Designing a minibinder for a Klebsiella pneumoniae cold shock domain-containing protein

The target, a cold shock domain-containing protein: MKGTVKWFSQEKGYGFITAEGNQDYFFGVRDVIGAVLPATGSQVTFTPATGPKGPKAIEITILSQPEHTAPDNKIKCPHCARQIIPRLVTYKGESEKSLCPFCGGTIKDFTGTSI

The starting minibinder: SKRAKKLFKELVELIDELFDSGKMSFNDFMKLFDEFSSPQKEVFASAYAYLELKDEGVSIEDILELLEKDMSKEELEKALKEVYEIVKEEFVNN

Computed backbone of the complex, before any changes:
């Protein structure tokens, strides 16, 4: 199923996707496939599912990013000082941490915080 | 802060009750979300996210810590109060 990220907080790791028929879906970064995080306006594919309070999206793949998102998603790696998009590492489909794609240094660890 | 924690817990409880009673659907939730300011969206989405993720071990304190990094104490408390009153007016007092 195709949709657009309506709102996403990269710091907190959750947001909402709007699909055809104006149906919205909750998502978290654990359900995003790959190392690149989405942004508001990203085009995605996903599998619809049911959460405790309403529809959610799982198995999320990014099709495209909005033109303004790449600079906002890039950070300076604290280890190698390069401008990067952190690579998400998953274990059994669950987000574990994000890494620098150049040096492999840990950018964010999800196991000690929310999501 | 203890005050922000109390306000966030109250908002979560209100939203949980509205979903469970059927007074607010997910589509109703999202229509209101779309109208909120950026700070209001953050707290409203965070309350929903807690309800979705608590069975996976996410705590109130985990989410509140993230909110407190985004907003000053004054901004956070204001947004929590505003969202609570708007939700209550839309679905409880209407």
């Amino acid at each position: 199923m195709k949709g657009t990220v309506k709102w996403f907080s990269q710091e907190k790791g959750y947001g909402f996707i709007t699909a055809e028929g104006n149906q919205d879906y909750f998502f978290g970064v654990r359900d995003v496939i790959g190392a690149v995080l989405p942004a508001t306006g990203s085009q995605v594919t996903f599998t619809p599912a049911t959460g405790p309070k309403g529809p959610k999206a799982i198995e999320i793949t990014i099709l495209s990013q909005p033109e303004h998102t790449a600079p906002d998603n890039k950070i300076k790696c604290p280890h190698c000082a390069r401008q990067i998009i952190p690579r998400l590492v998953t274990y059994k489909g669950e987000s574990e941490k994000s890494l620098c794609p150049f040096c492999g240094g840990t950018i964010k660890d999800f196991t000690g915080t929310s999501i | 802060s203890k005050r922000a924690k109390k306000l966030f817990k109250e908002l979560v409880e209100l939203i949980d009750e509205l979903f469970d009673s059927g007074k607010m659907s997910f589509n109703d939730f999202m229509k209101l979300f779309d109208e909120f300011s950026s700070p209001q969206k953050e707290v409203f989405a965070s309350a929903y996210a807690y309800l979705e993720l608590k069975d996976e071990g996410v705590s109130i304190e985990d989410i509140l810590e993230l909110l407190e990094k985004d907003m000053s104490k004054e901004e956070l408390e204001k947004a929590l109060k505003e969202v609570y009153e708007i939700v209550k007016e839309e679905f409880v007092n209407n």

The site is a strand surface displaying the target's aromatic W7, Y14, F16 and F26, with K12 and K53 in nearby loops. The binder covers it mainly with helices 2 and 3. Every structure and outcome here is predicted; none is measured. Each design modifies the working design, the best so far, which is initially the starting sequence.

1. Where does D34→E/A45→V/A49→P land relative to the working design? Prediction: far below it. E34 keeps the salt bridge to target K6, but binder E42 loses target W7 and K12. Valine may crowd the aromatic surface and proline may distort helix 3, though their effects cannot be separated.

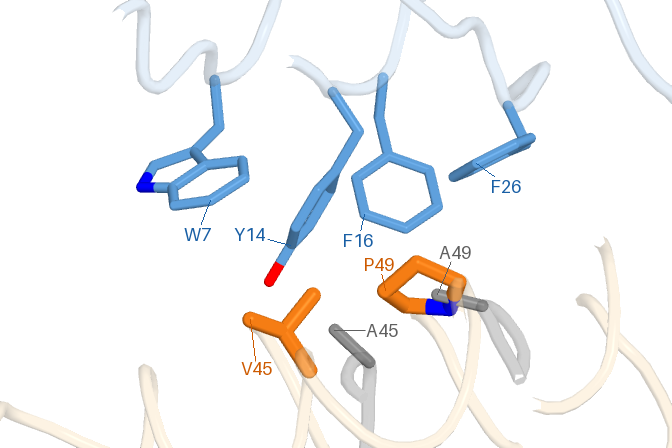
A45→V/A49→P beside target W7, Y14, F16 and F26, with old side chains gray, new ones orange and target residues blue. The close-ups each come from a single predicted structure, whose polar contacts are dashed; the discussion ignores those that don't recur across predictions.

2. Will the target be bound less tightly after S46→A/D70→E? Prediction: no, about as tightly. Alanine gives up a hydrogen bond to target Y14, suggesting that bond is dispensable. E70, like the aspartate, pairs with target K12 while lying near the like-charged target E11.

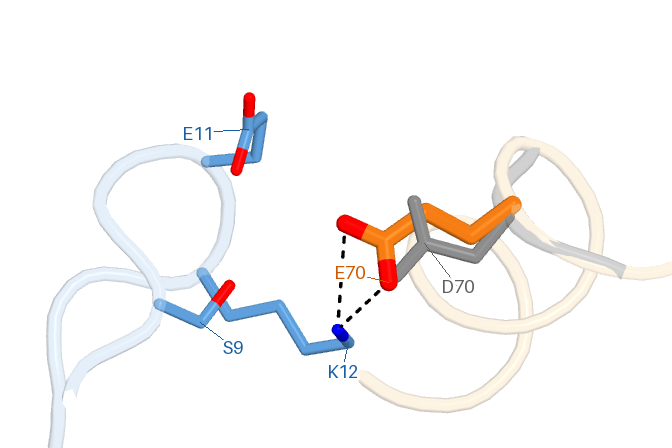
D70→E near target S9, E11 and K12, with the old binder overlaid on the new pose.

3. Is Y48→T/L66→A/L67→Y a better binder than the working design? Prediction: no, a far poorer one. On helix 3, Y48 lies against target F16, F26 and K53 and hydrogen-bonds to the target's G54 backbone; the small threonine does none of this. Both helix 4 replacements still touch target K12, so losing Y48 is the likeliest cause.

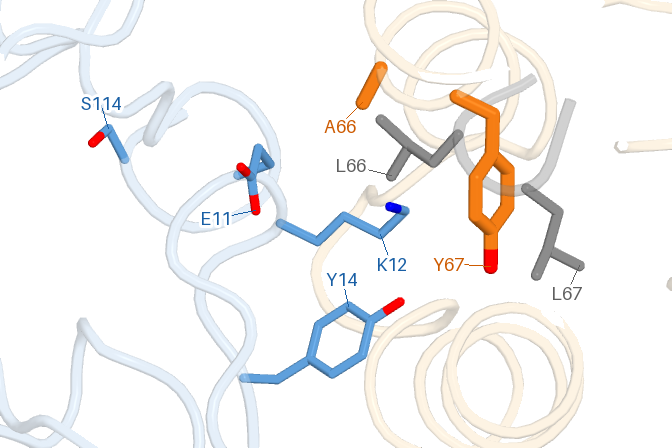
L66→A/L67→Y near target E11, K12 and Y14.

4. Would you keep S46→A/E65→S/K81→S or drop it? Prediction: either way, binding hardly shifts. The hydrogen bond to target Y14 again seems expendable, and binder positions 65 and 81 make no lasting target contact before or after. The working design stands.

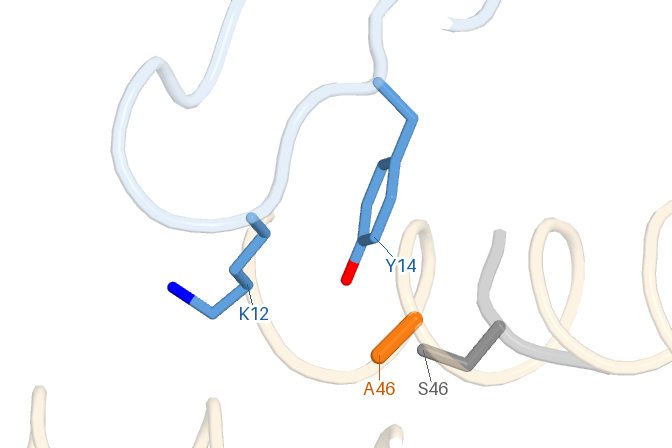
S46→A beside target K12 and Y14.

5. Where does D16→E/E74→S stand against the working design? Prediction: on par. Either acid reaches from helix 1 to target K53, so charge appears to matter more than length at position 16. Binder position 74, on helix 5, stays out of the interface.

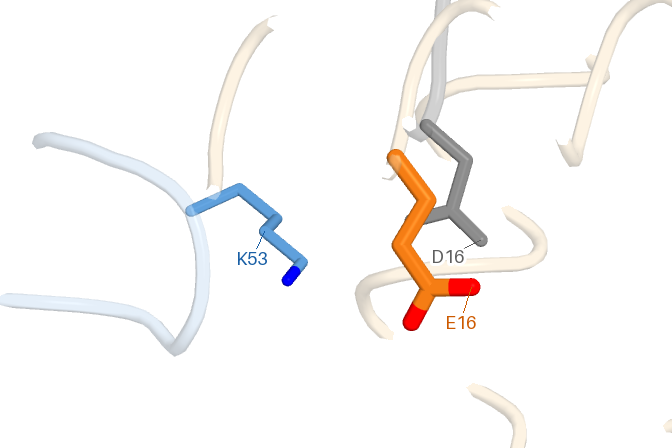
D16→E beside target K53.

6. Does F33→Y/E56→M loosen the hold on the target? Prediction: yes, binding weakens. On helix 2, F33 touches target W7 and F16, whereas tyrosine retains only F16. The uncharged M56 forfeits a salt bridge from the binder's loop to target R30. Either loss could be responsible.

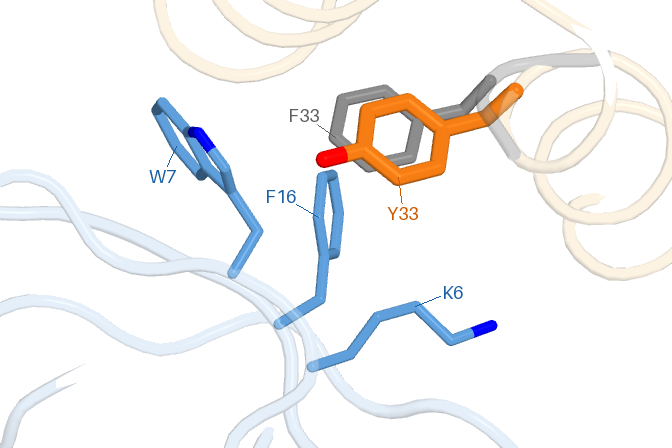
F33→Y near target K6, W7 and F16.

7. Does K6→L/E74→K make a better binder? Prediction: no, the two are about level. These binder positions, on helices 1 and 5, engage the target with neither old nor new side chains, which may explain why their charges matter little.

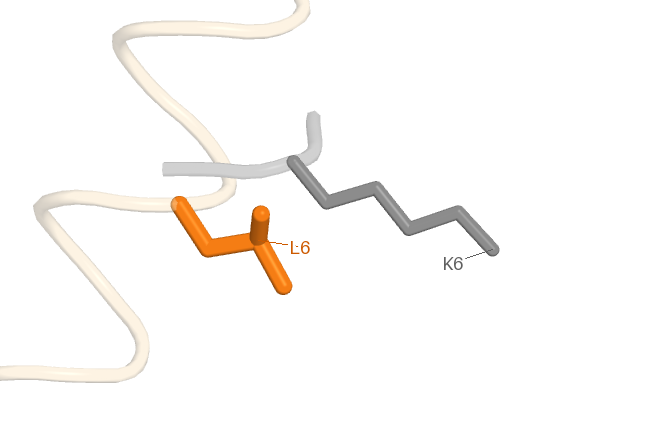
The binder's K6→L, with no target residue near enough to draw.

8. Should we keep M30→W/L67→Y? Prediction: drop it; binding suffers badly. W30 still meets target F16 and D24, and Y67 still meets target K12. However, binder F26 loses target F16 and Y25, and binder N27 loses its hydrogen bond to target Q23. The bulky tryptophan may be displacing this end of helix 2.

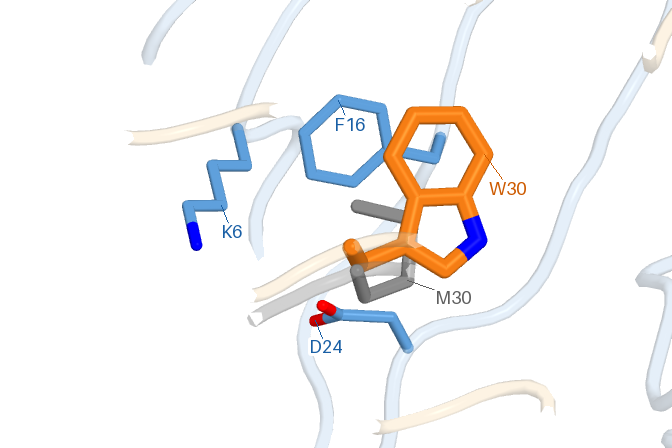
M30→W near target K6, F16 and D24.

9. Where does S46→A/E52→M/I63→L land relative to the working design? Prediction: above it. M52 stays against target F26 and G51 and trades a hydrogen bond to the target's K53 backbone for packing against P52 and K53. L63 settles onto target Y14, which isoleucine only grazed, while A46 gives up its predecessor's hydrogen bond to that residue. Binder Y48 switches its hydrogen bond from the backbone of target G54 to that of K53. Better nonpolar packing plausibly helps, and all three mutations carry forward.

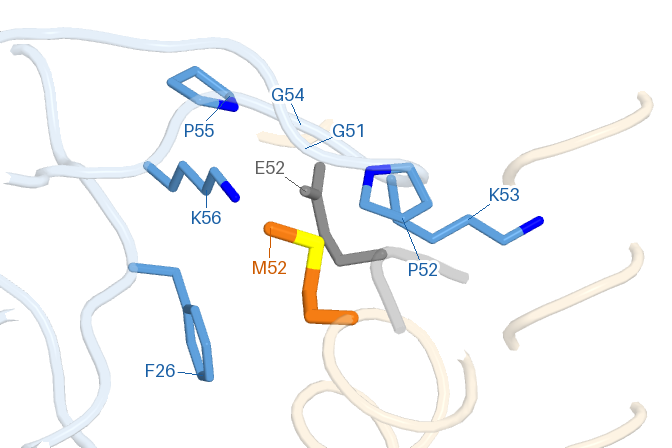
E52→M beside target F26, G51, P52 and K53.

10. Will the target be held less tightly after M52→E/D70→E? Prediction: no, about equally. E52 regains the hydrogen bond to the target's K53 backbone while touching F26, G51 and P52, and E70 preserves the bridge to target K12. This cautions against crediting methionine alone for the previous gain. Neither mutation is adopted.

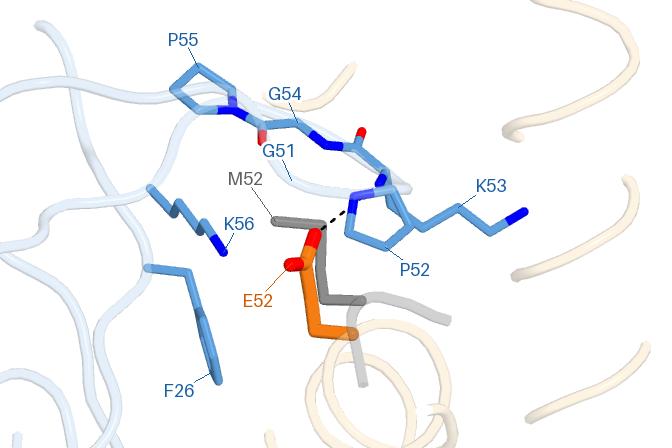
M52→E beside target F26, G51, P52 and K53.

11. Is A45→L/D70→H a better binder than the working design? Prediction: no, a much poorer one. L45 reaches beyond target W7 to Y14 and F16, but binder F29 and F33 lose target F16, as though leucine wedges them away. H70 also exchanges the salt bridge to target K12 for a hydrogen bond to target E11.

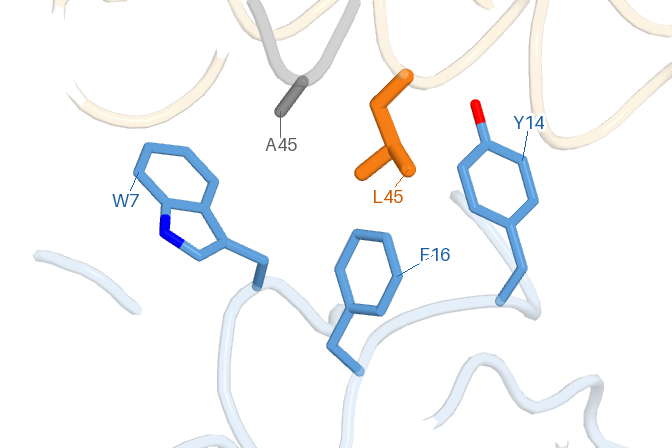
A45→L beside target W7, Y14 and F16.

12. Would you keep K5→Y/D70→E or drop it? Prediction: keep it; binding improves. E70 holds the bridge to target K12 and now rests against target E11 without the close approach of like charges. Binder position 5 has no stable target contact either way. Since earlier designs containing D70→E come out level, the contacts do not fully explain this gain. Both mutations join the working design.

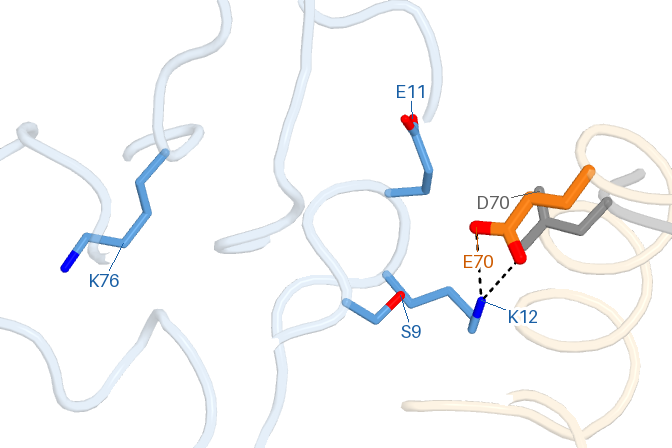
D70→E near target S9, E11, K12 and K76.

13. Where does N27→R/E70→V stand against the working design? Prediction: below it. V70 still touches target E11 but cannot pair with target K12. R27 gains a hydrogen bond to the target's N22 backbone, where asparagine merely brushed Q23, yet this apparently fails to compensate.

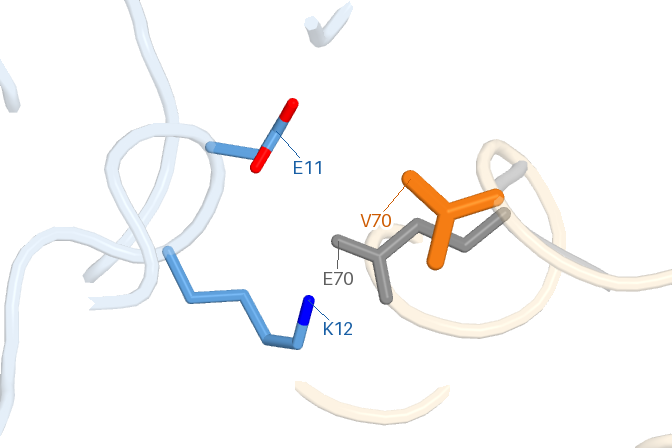
E70→V near target E11 and K12, with the old binder overlaid on the new pose.

14. Does F33→P/L63→R weaken binding? Prediction: yes, greatly. Proline removes the ring lying on target W7 and F16 and may disrupt helix 2. R63 leaves target Y14 to hydrogen-bond with the target's K12 backbone. Both mutations thus take nonpolar cover from the aromatic surface.

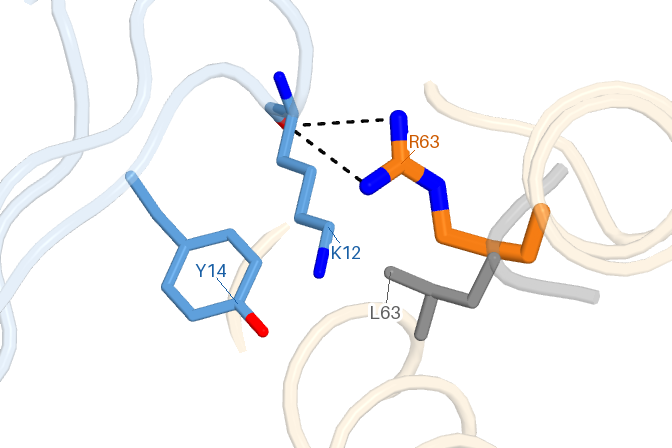
L63→R beside target K12 and Y14.

15. Does F19→N/L66→V/L67→S make a better binder? Prediction: no, a far poorer one. N19 still touches target K53, V66 swaps target F102 for E11, and S67 replaces packing against target K12 with a hydrogen bond. Binder Y48 also loses target F16 and F26, suggesting that the larger nonpolar side chains support the interface beyond their own contacts.

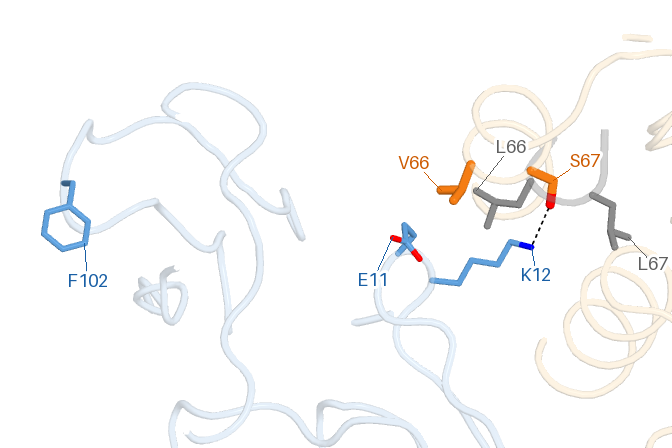
L66→V/L67→S near target E11, K12 and F102.

16. Should we keep M30→L/Y48→W? Prediction: drop it; binding suffers severely. L30 retains target F16 and D24. W48 still touches target K53 but loses the hydrogen bond to its backbone, along with target F16 and F26. Binder E42 also loses target W7 and K12. The larger ring probably fits poorly, although it is not tested alone.

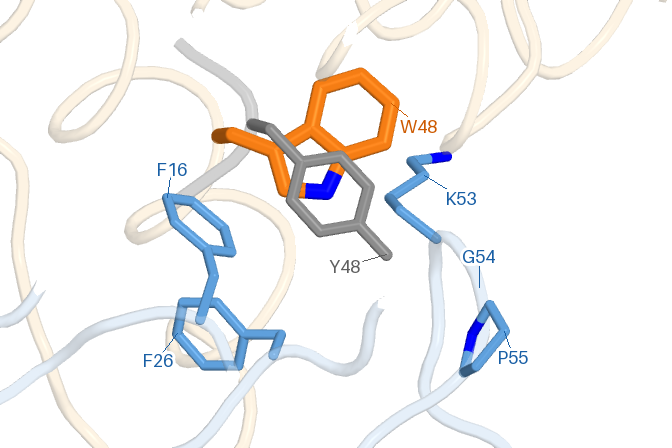
Y48→W near target F16, F26 and K53.

The best overall is design 12, which carries K5→Y/S46→A/E52→M/I63→L/D70→E and is predicted to bind far better than the start, with a confidently modelled interface.

Its sequence: SKRAYKLFKELVELIDELFDSGKMSFNDFMKLFDEFSSPQKEVFAAAYAYLMLKDEGVSIEDLLELLEKEMSKEELEKALKEVYEIVKEEFVNN

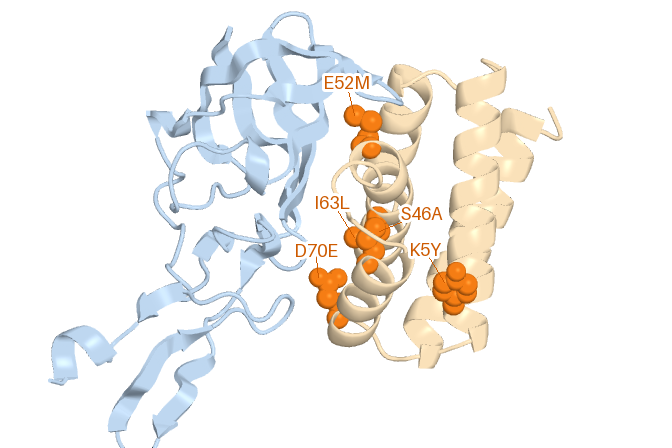
The final complex, with the target pale blue, the binder pale orange and side chains that differ from the start as orange spheres.

What does this target want? With the caution that mutations always come in groups here, the predictions favor a snug nonpolar cover over its aromatic strands: binder F26, F29, M30 and F33 from helix 2, Y48 from helix 3 and L63 from helix 4, with small alanines at 45 and 49. Binder position 52 accepts methionine or glutamate, and 46 seems to need no hydrogen bond.

Around that core, they favor acids facing the target's lysines: binder positions 16 and 20 for K53, 34 for K6, and 42 and 70 for K12, backed by the binder's nonpolar F19, L66 and L67. They disfavor designs with proline in the contacting helices, extra bulk at 30 or 45, threonine or tryptophan at 48, polar replacements for the packing residues, or no acid at 56 or 70.